The target is 4a-hydroxytetrahydrobiopterin dehydratase from Moraxella.

Target sequence: MSSLTADQVALQLDTLPNWQQDGNSLIKTYQFADFATAMAFIMRVAFYAESLEHYPTWENYFNTVKVRIGDAKQGAVQSRDVQLAKRMESAAAGFTAQ

Starting nanobody sequence: EVQLVESGGGLVQPGGSLRLSCAASGFISSILAVGWFRQAPGQEREFVALILTRRPVTDYSDSAKGRFTISRDNAKNTVYLQMNSLKPEDTGVYFCAALTLPLVPGPWPFKVYWGQGTQVTVSS

Here is the predicted structure of the unmutated complex.
Amino acid sequence: MSSLTADQVALQLDTLPNWQQDGNSLIKTYQFADFATAMAFIMRVAFYAESLEHYPTWENYFNTVKVRIGDAKQGAVQSRDVQLAKRMESAAAGFTAQ
Amino acid sequence: EVQLVESGGGLVQPGGSLRLSCAASGFISSILAVGWFRQAPGQEREFVALILTRRPVTDYSDSAKGRFTISRDNAKNTVYLQMNSLKPEDTGVYFCAALTLPLVPGPWPFKVYWGQGTQVTVSS
């Protein structure tokens, strides 16, 4: 477990398309071609989350998945928050048209 | 309330093949996806492959692409992992996992059930 400094978070966000910091959490909204694709993304991410033992908060509206990683009360973005975000990017690449 | 039983592991020479099976029982209608993971001694459990139960969607780790194929037989409630061109680096305990959606309130609605694992050894 490692808390990240603001500079470290900024560097990591440079490599994470459309991810933003909101307080000490990481957020992104994904849009997919349809509901079935959004569900397939969610299921792949669930396996990644289980392997990391670290879980997002998220909402799904049709083709849209809104994601938050990191407890609202945590004191800093954690390295595992970034790791999960990277896994989500990998999963999204498998289900988007690019 | 989902039980998973892996089989098909064993000792094989480099370049060989194995087919792993993951038989599911219990509340199988709750299963959304089945995945394979592996763990070598002293390492974290590593994703290998997954297949969705209701869509023709599969995914593979970089190390598995081109060598491993995940498939399912819905009549037998069984998921297979065909492993070809095996390397010593593939050695480990292979676990299957079922991602389920039980009726459990909370921000993380999924529950994952794990099998006991099957040993795959690729001797050099």

All structures and outcomes here are computed predictions, with no binding measured.

## V112Q

Problem: The binder's V112, in CDR3, rests against target E50. Does V112Q improve predicted binding?

Solution: No, it is a regression from the starting design. No reliable pose emerges, so contacts cannot explain the loss.

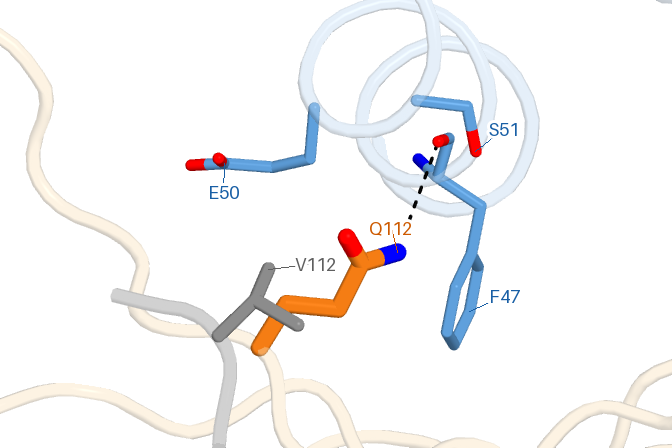
V112Q near target F47, E50 and S51, with the old side chain gray, the new one orange and target residues blue. Each close-up shows one of several predicted models, with close polar atoms joined by dashes; some don't hold up in repeat predictions, and the text doesn't count them.

## V57I+L99Y

Problem: V57 in CDR2 has no steady partner, while L99 in CDR3 touches target M43, A46 and F47. Is V57I+L99Y a predicted gain-of-binding mutant?

Solution: No, predicted binding falls sharply. The pose is uncertain, but tyrosine may be too bulky for that hydrophobic patch.

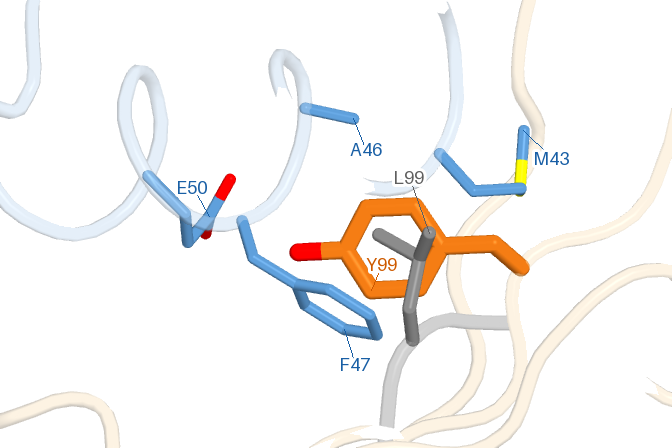
L99Y beside target M43, A46, F47 and E50.

## G35E+L99I

Problem: G35 in CDR1 grazes target F47, part of the patch under binder L99. Should I prioritize G35E+L99I?

Solution: No, predicted binding falls, and the binder cannot be placed reliably. A charge beside the aromatic ring or isoleucine's branching near the backbone could be responsible.

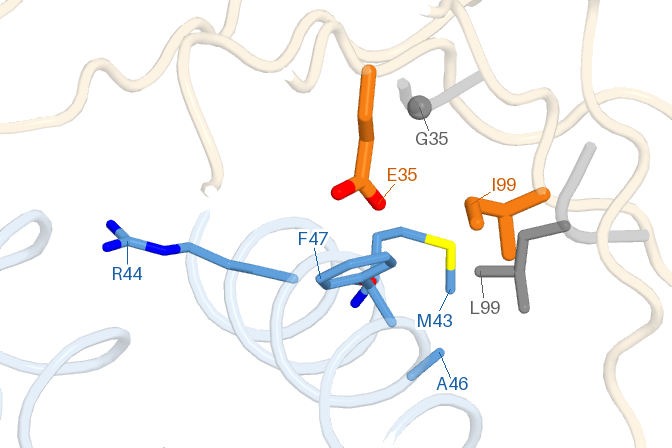
G35E+L99I with target M43, R44, A46 and F47.

## L32F+A97S

Problem: L32 in CDR1 touches target M43, and A97 in CDR3 touches target F47. Would L32F+A97S lose grip?

Solution: Yes, its grip is predicted to loosen. Without a dependable pose, crowding by phenylalanine and unwelcome polarity from serine both remain possible causes.

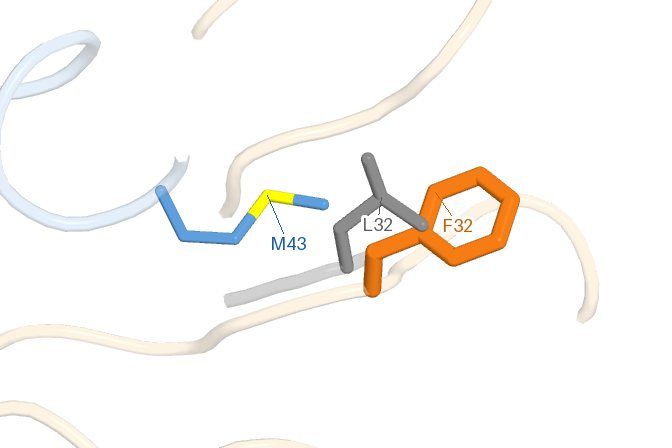
L32F beside target M43.

## D59Y+V112R

Problem: D59 in CDR2 forms a salt bridge with target R44, and binder V112 meets target E50. Does D59Y+V112R improve binding?

Solution: No, predicted binding is about the same, so the starting design stays. Y59 lies against target R44, G94 and F95, while R112 touches target F47 and E50 and hydrogen-bonds to S51. These gains may be offset by losing the salt bridge and binder A97's contact with target F47.

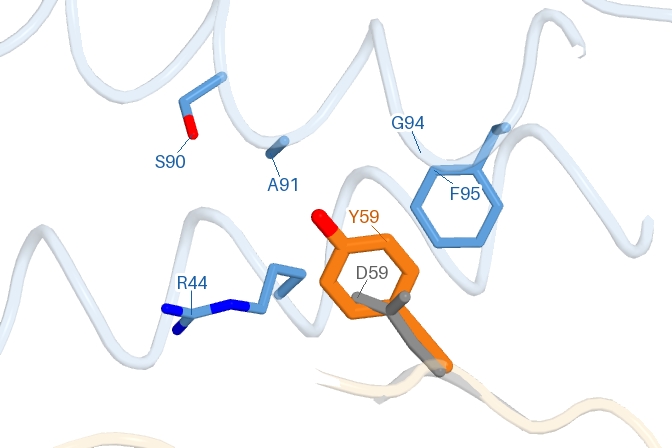
D59Y near target R44, G94 and F95, with the old binder laid onto the new pose.

## L32F+L99Y

Problem: Binder L32 and L99 share target M43, and L99 also reaches A46 and F47. Should L32F+L99Y count as a gain-of-binding mutant?

Solution: No, it suffers a large predicted loss. No convincing pose results; two aromatic rings may overfill the space around target M43.

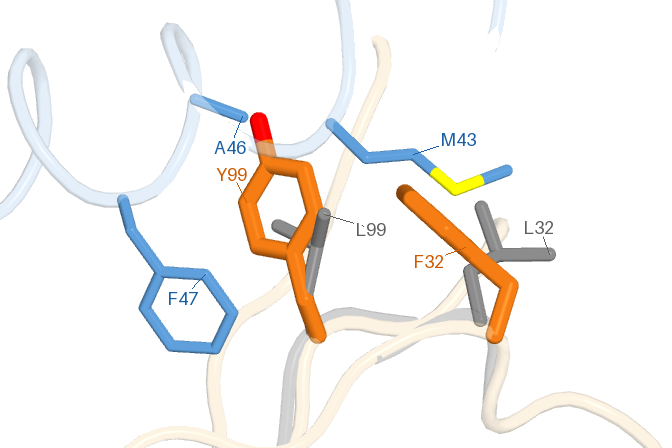
L32F+L99Y laid onto the earlier pose, with target M43, A46 and F47.

## D59S

Problem: Binder D59 pairs its charge with target R44. Does D59S deserve priority?

Solution: Yes, predicted binding rises, making this the best design so far. S59 hydrogen-bonds to target R44 and touches F95, while binder L50 gains contact with target F47. An uncharged residue may settle against this partly hydrophobic site better than aspartate, even at the cost of a salt bridge.

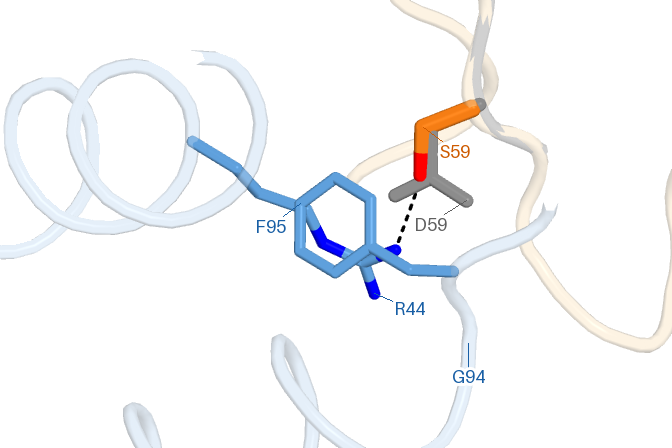
D59S near target R44, G94 and F95, with the old binder laid onto the new pose.

## L99Y

Problem: With S59 carried forward, binder L99 still sits on target M43, A46 and F47. Would L99Y alone weaken the grip?

Solution: Yes, the predicted grip loosens greatly, and the pose is unresolved. Tyrosine is damaging by itself, perhaps because its rigid ring and hydroxyl fit poorly here. It could account for both earlier losses involving L99Y.

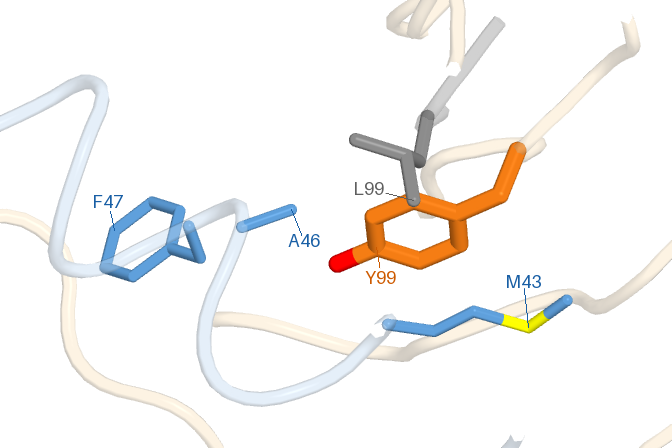
L99Y with target M43, A46 and F47.

## G35A+L99M

Problem: Binder G35 only brushes target F47, while L99 covers target M43, A46 and F47. Is G35A+L99M an improvement?

Solution: Yes, predicted binding improves, and this becomes the best design so far. A35 rests on target F47, M99 keeps leucine's partners, and binder F110 reaches target M43. The added methyl may fill a gap while flexible methionine adapts to the patch, though neither mutation is tested alone.

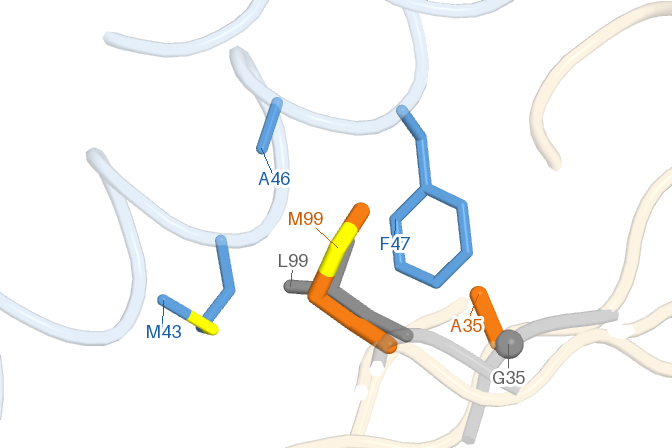
G35A+L99M with target M43, A46 and F47.

## A97M+M99V

Problem: Binder A97 and M99 both touch target F47, with M99 also meeting M43 and A46. Does A97M+M99V gain binding?

Solution: No, it is predicted to lose heavily. Its placement is unreliable, but methionine may crowd position 97 while valine falls short at 99.

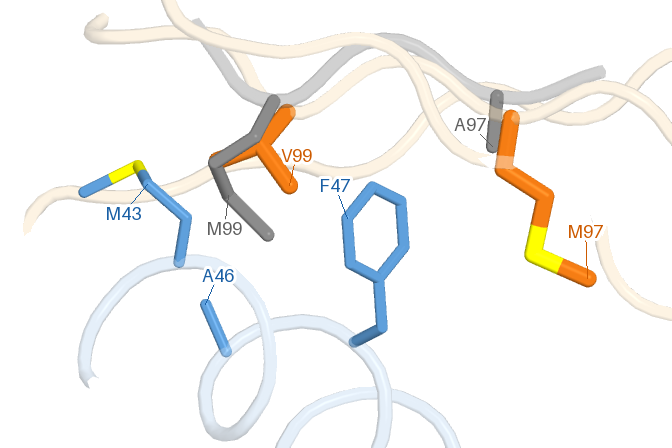
A97M+M99V with target M43, A46 and F47.

## L52F+V112I

Problem: L52 in CDR2 contacts target M39, A40 and M43, and binder V112 contacts target F47 and E50. Should I prioritize L52F+V112I?

Solution: No, predicted binding drops steeply. Both new residues keep the same partners, but binder V57 loses target A36 and binder F110 loses target M43. Extra bulk may nudge neighbors away, although the contacts hardly explain so large a drop.

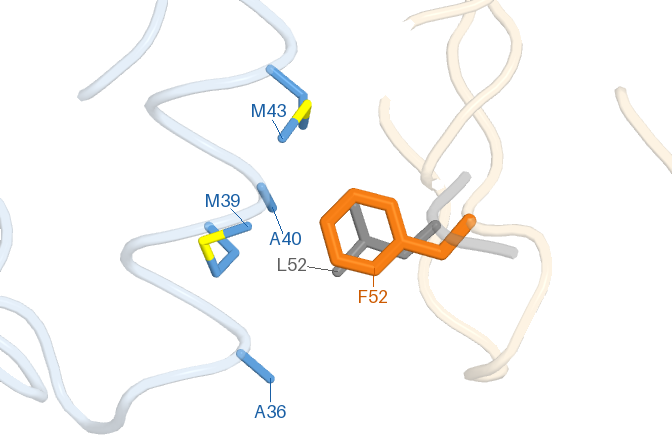
L52F with target A36, M39, A40 and M43.

## R55F+S59T

Problem: In CDR2, R55 touches target A36, while S59 hydrogen-bonds to target R44 and touches F95. Would R55F+S59T lose grip?

Solution: No, its predicted grip tightens, and it becomes the best design so far. F55 lies against target F35 and A36, and T59 preserves serine's contacts. Phenylalanine plausibly suits this nonpolar spot better than arginine, but the two mutations' effects cannot be separated.

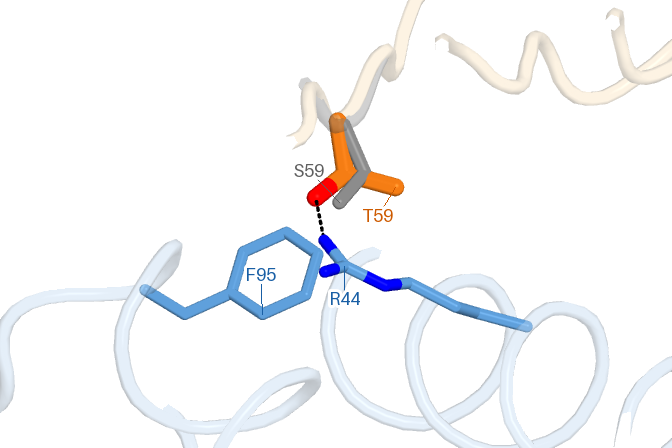
S59T with target R44 and F95.

## W108M+V112Y

Problem: W108 in CDR3 spans target A46, A49, Y55, P56 and W58 and hydrogen-bonds to E50. Binder V112 meets target F47 and E50. Does W108M+V112Y improve binding?

Solution: No, a regression is predicted. M108 finds no steady contact, and binder L52 and F110 both lose target M43. Y112 touches target A46, F47 and E50 and hydrogen-bonds to the A46 backbone, apparently too little to replace tryptophan's broad surface.

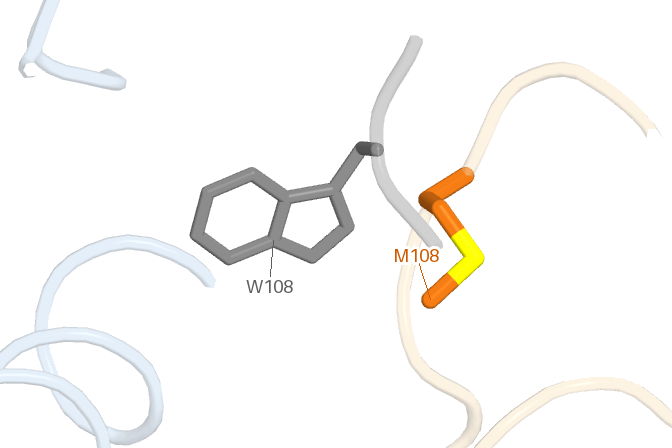
W108M, with the old binder laid onto the new pose and no target residue close enough to draw.

## A35Y+F55V

Problem: Binder A35 meets target F47, and binder F55 covers target F35 and A36. Is A35Y+F55V a gain-of-binding mutant?

Solution: No, predicted binding is far weaker, with no trustworthy pose. Tyrosine may not fit where alanine did, and valine offers less hydrophobic surface than phenylalanine.

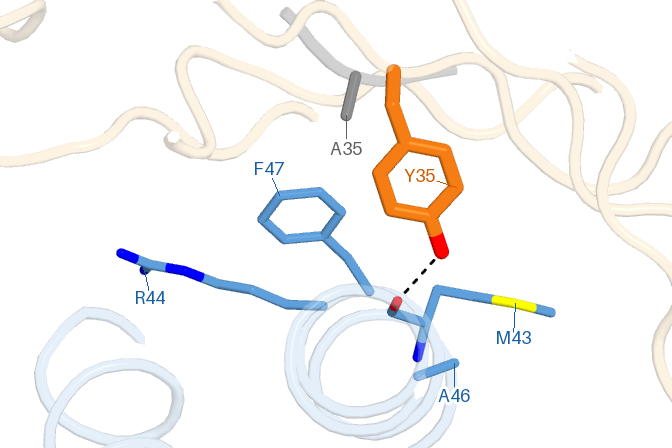
A35Y with target M43, R44, A46 and F47.

## L50K+M99W

Problem: L50 in CDR2 touches target M43, R44 and F47, and binder M99 touches target M43, A46 and F47. Is L50K+M99W worth prioritizing?

Solution: No, expected binding falls sharply. The pose is unsettled, but lysine would bring positive charge near target R44, and tryptophan may crowd position 99 as tyrosine seems to.

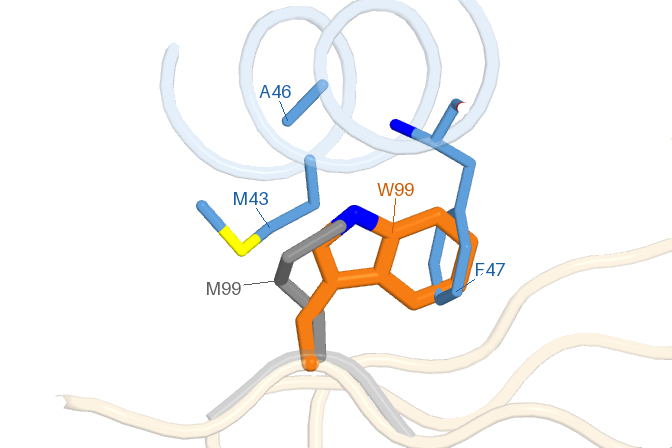
M99W laid onto the earlier pose, with target M43, A46 and F47.

## T59H

Problem: Binder T59 hydrogen-bonds to target R44 and leans on F95. Would T59H loosen the grip?

Solution: No, the predicted grip stays about the same, and T59 is kept. H59 lies against target R44, G94 and F95, while the hydrogen bonds to R44 from position 59 and binder Y60's backbone disappear. Broader packing may compensate for them.

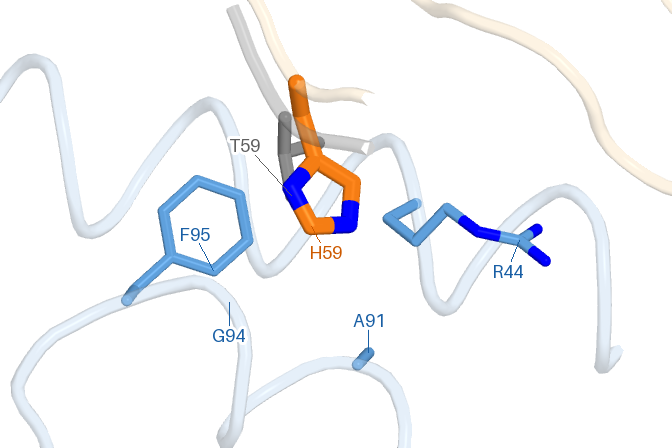
T59H with target R44, A91, G94 and F95.

## W108L

Problem: Binder W108 reaches target A46, A49, Y55, P56 and W58 and hydrogen-bonds to E50. Does W108L represent an improvement?

Solution: No, it is a large predicted regression. L108 retains only target Y55, while binder L52 loses target M39 and binder V57 loses target A40. Hydrophobicity alone seems insufficient without tryptophan's reach and hydrogen-bond donor.

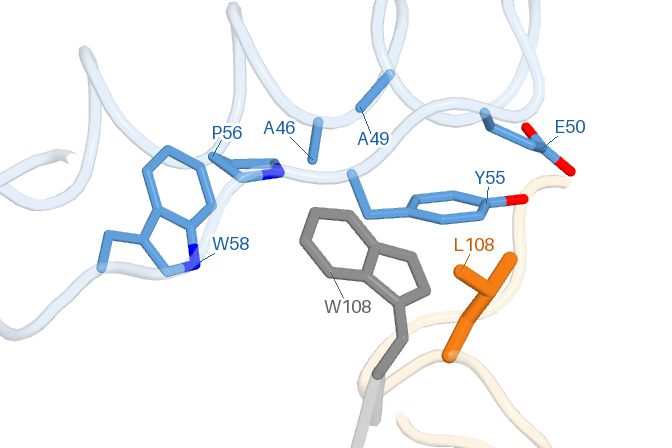
W108L with target A46, A49, E50, Y55, P56 and W58.

## What the target wants

The best design overall is G35A+R55F+D59T+L99M, which has a confidently modelled interface and is predicted to bind far better than the start.

Final sequence: EVQLVESGGGLVQPGGSLRLSCAASGFISSILAVAWFRQAPGQEREFVALILTRFPVTTYSDSAKGRFTISRDNAKNTVYLQMNSLKPEDTGVYFCAAMTLPLVPGPWPFKVYWGQGTQVTVSS

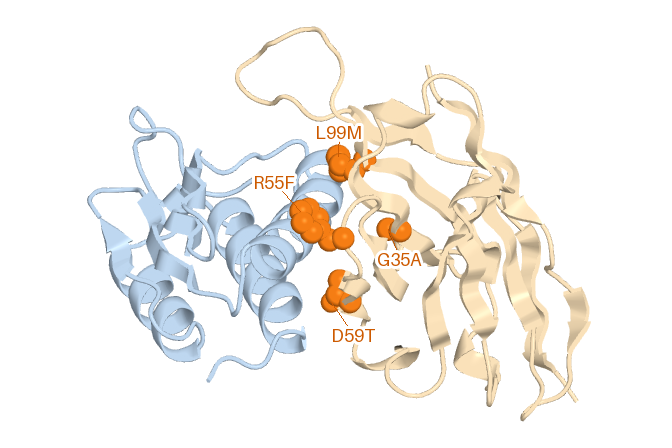
The final complex, with the target pale blue, the binder pale orange and side chains that differ from the start as orange spheres.

The predictions favor a close hydrophobic fit over target M43, A46 and F47, supplied by binder L32, L50, L52, M99, F110 and V112, with small alanines at 35 and 97. They also favor tryptophan at 108, bridging from that helix to target Y55, P56 and W58. In CDR2, the favored combination is phenylalanine at 55, against target F35 and A36, and an uncharged residue at 59 that reaches target R44 and F95, where threonine and histidine fare alike.

The predictions most clearly disfavor tyrosine at 99 and leucine at 108. Paired mutations also suggest avoiding tryptophan, valine or isoleucine at 99, charge at 35 or 50, and bulky replacements at 32, 35, 52 or 97.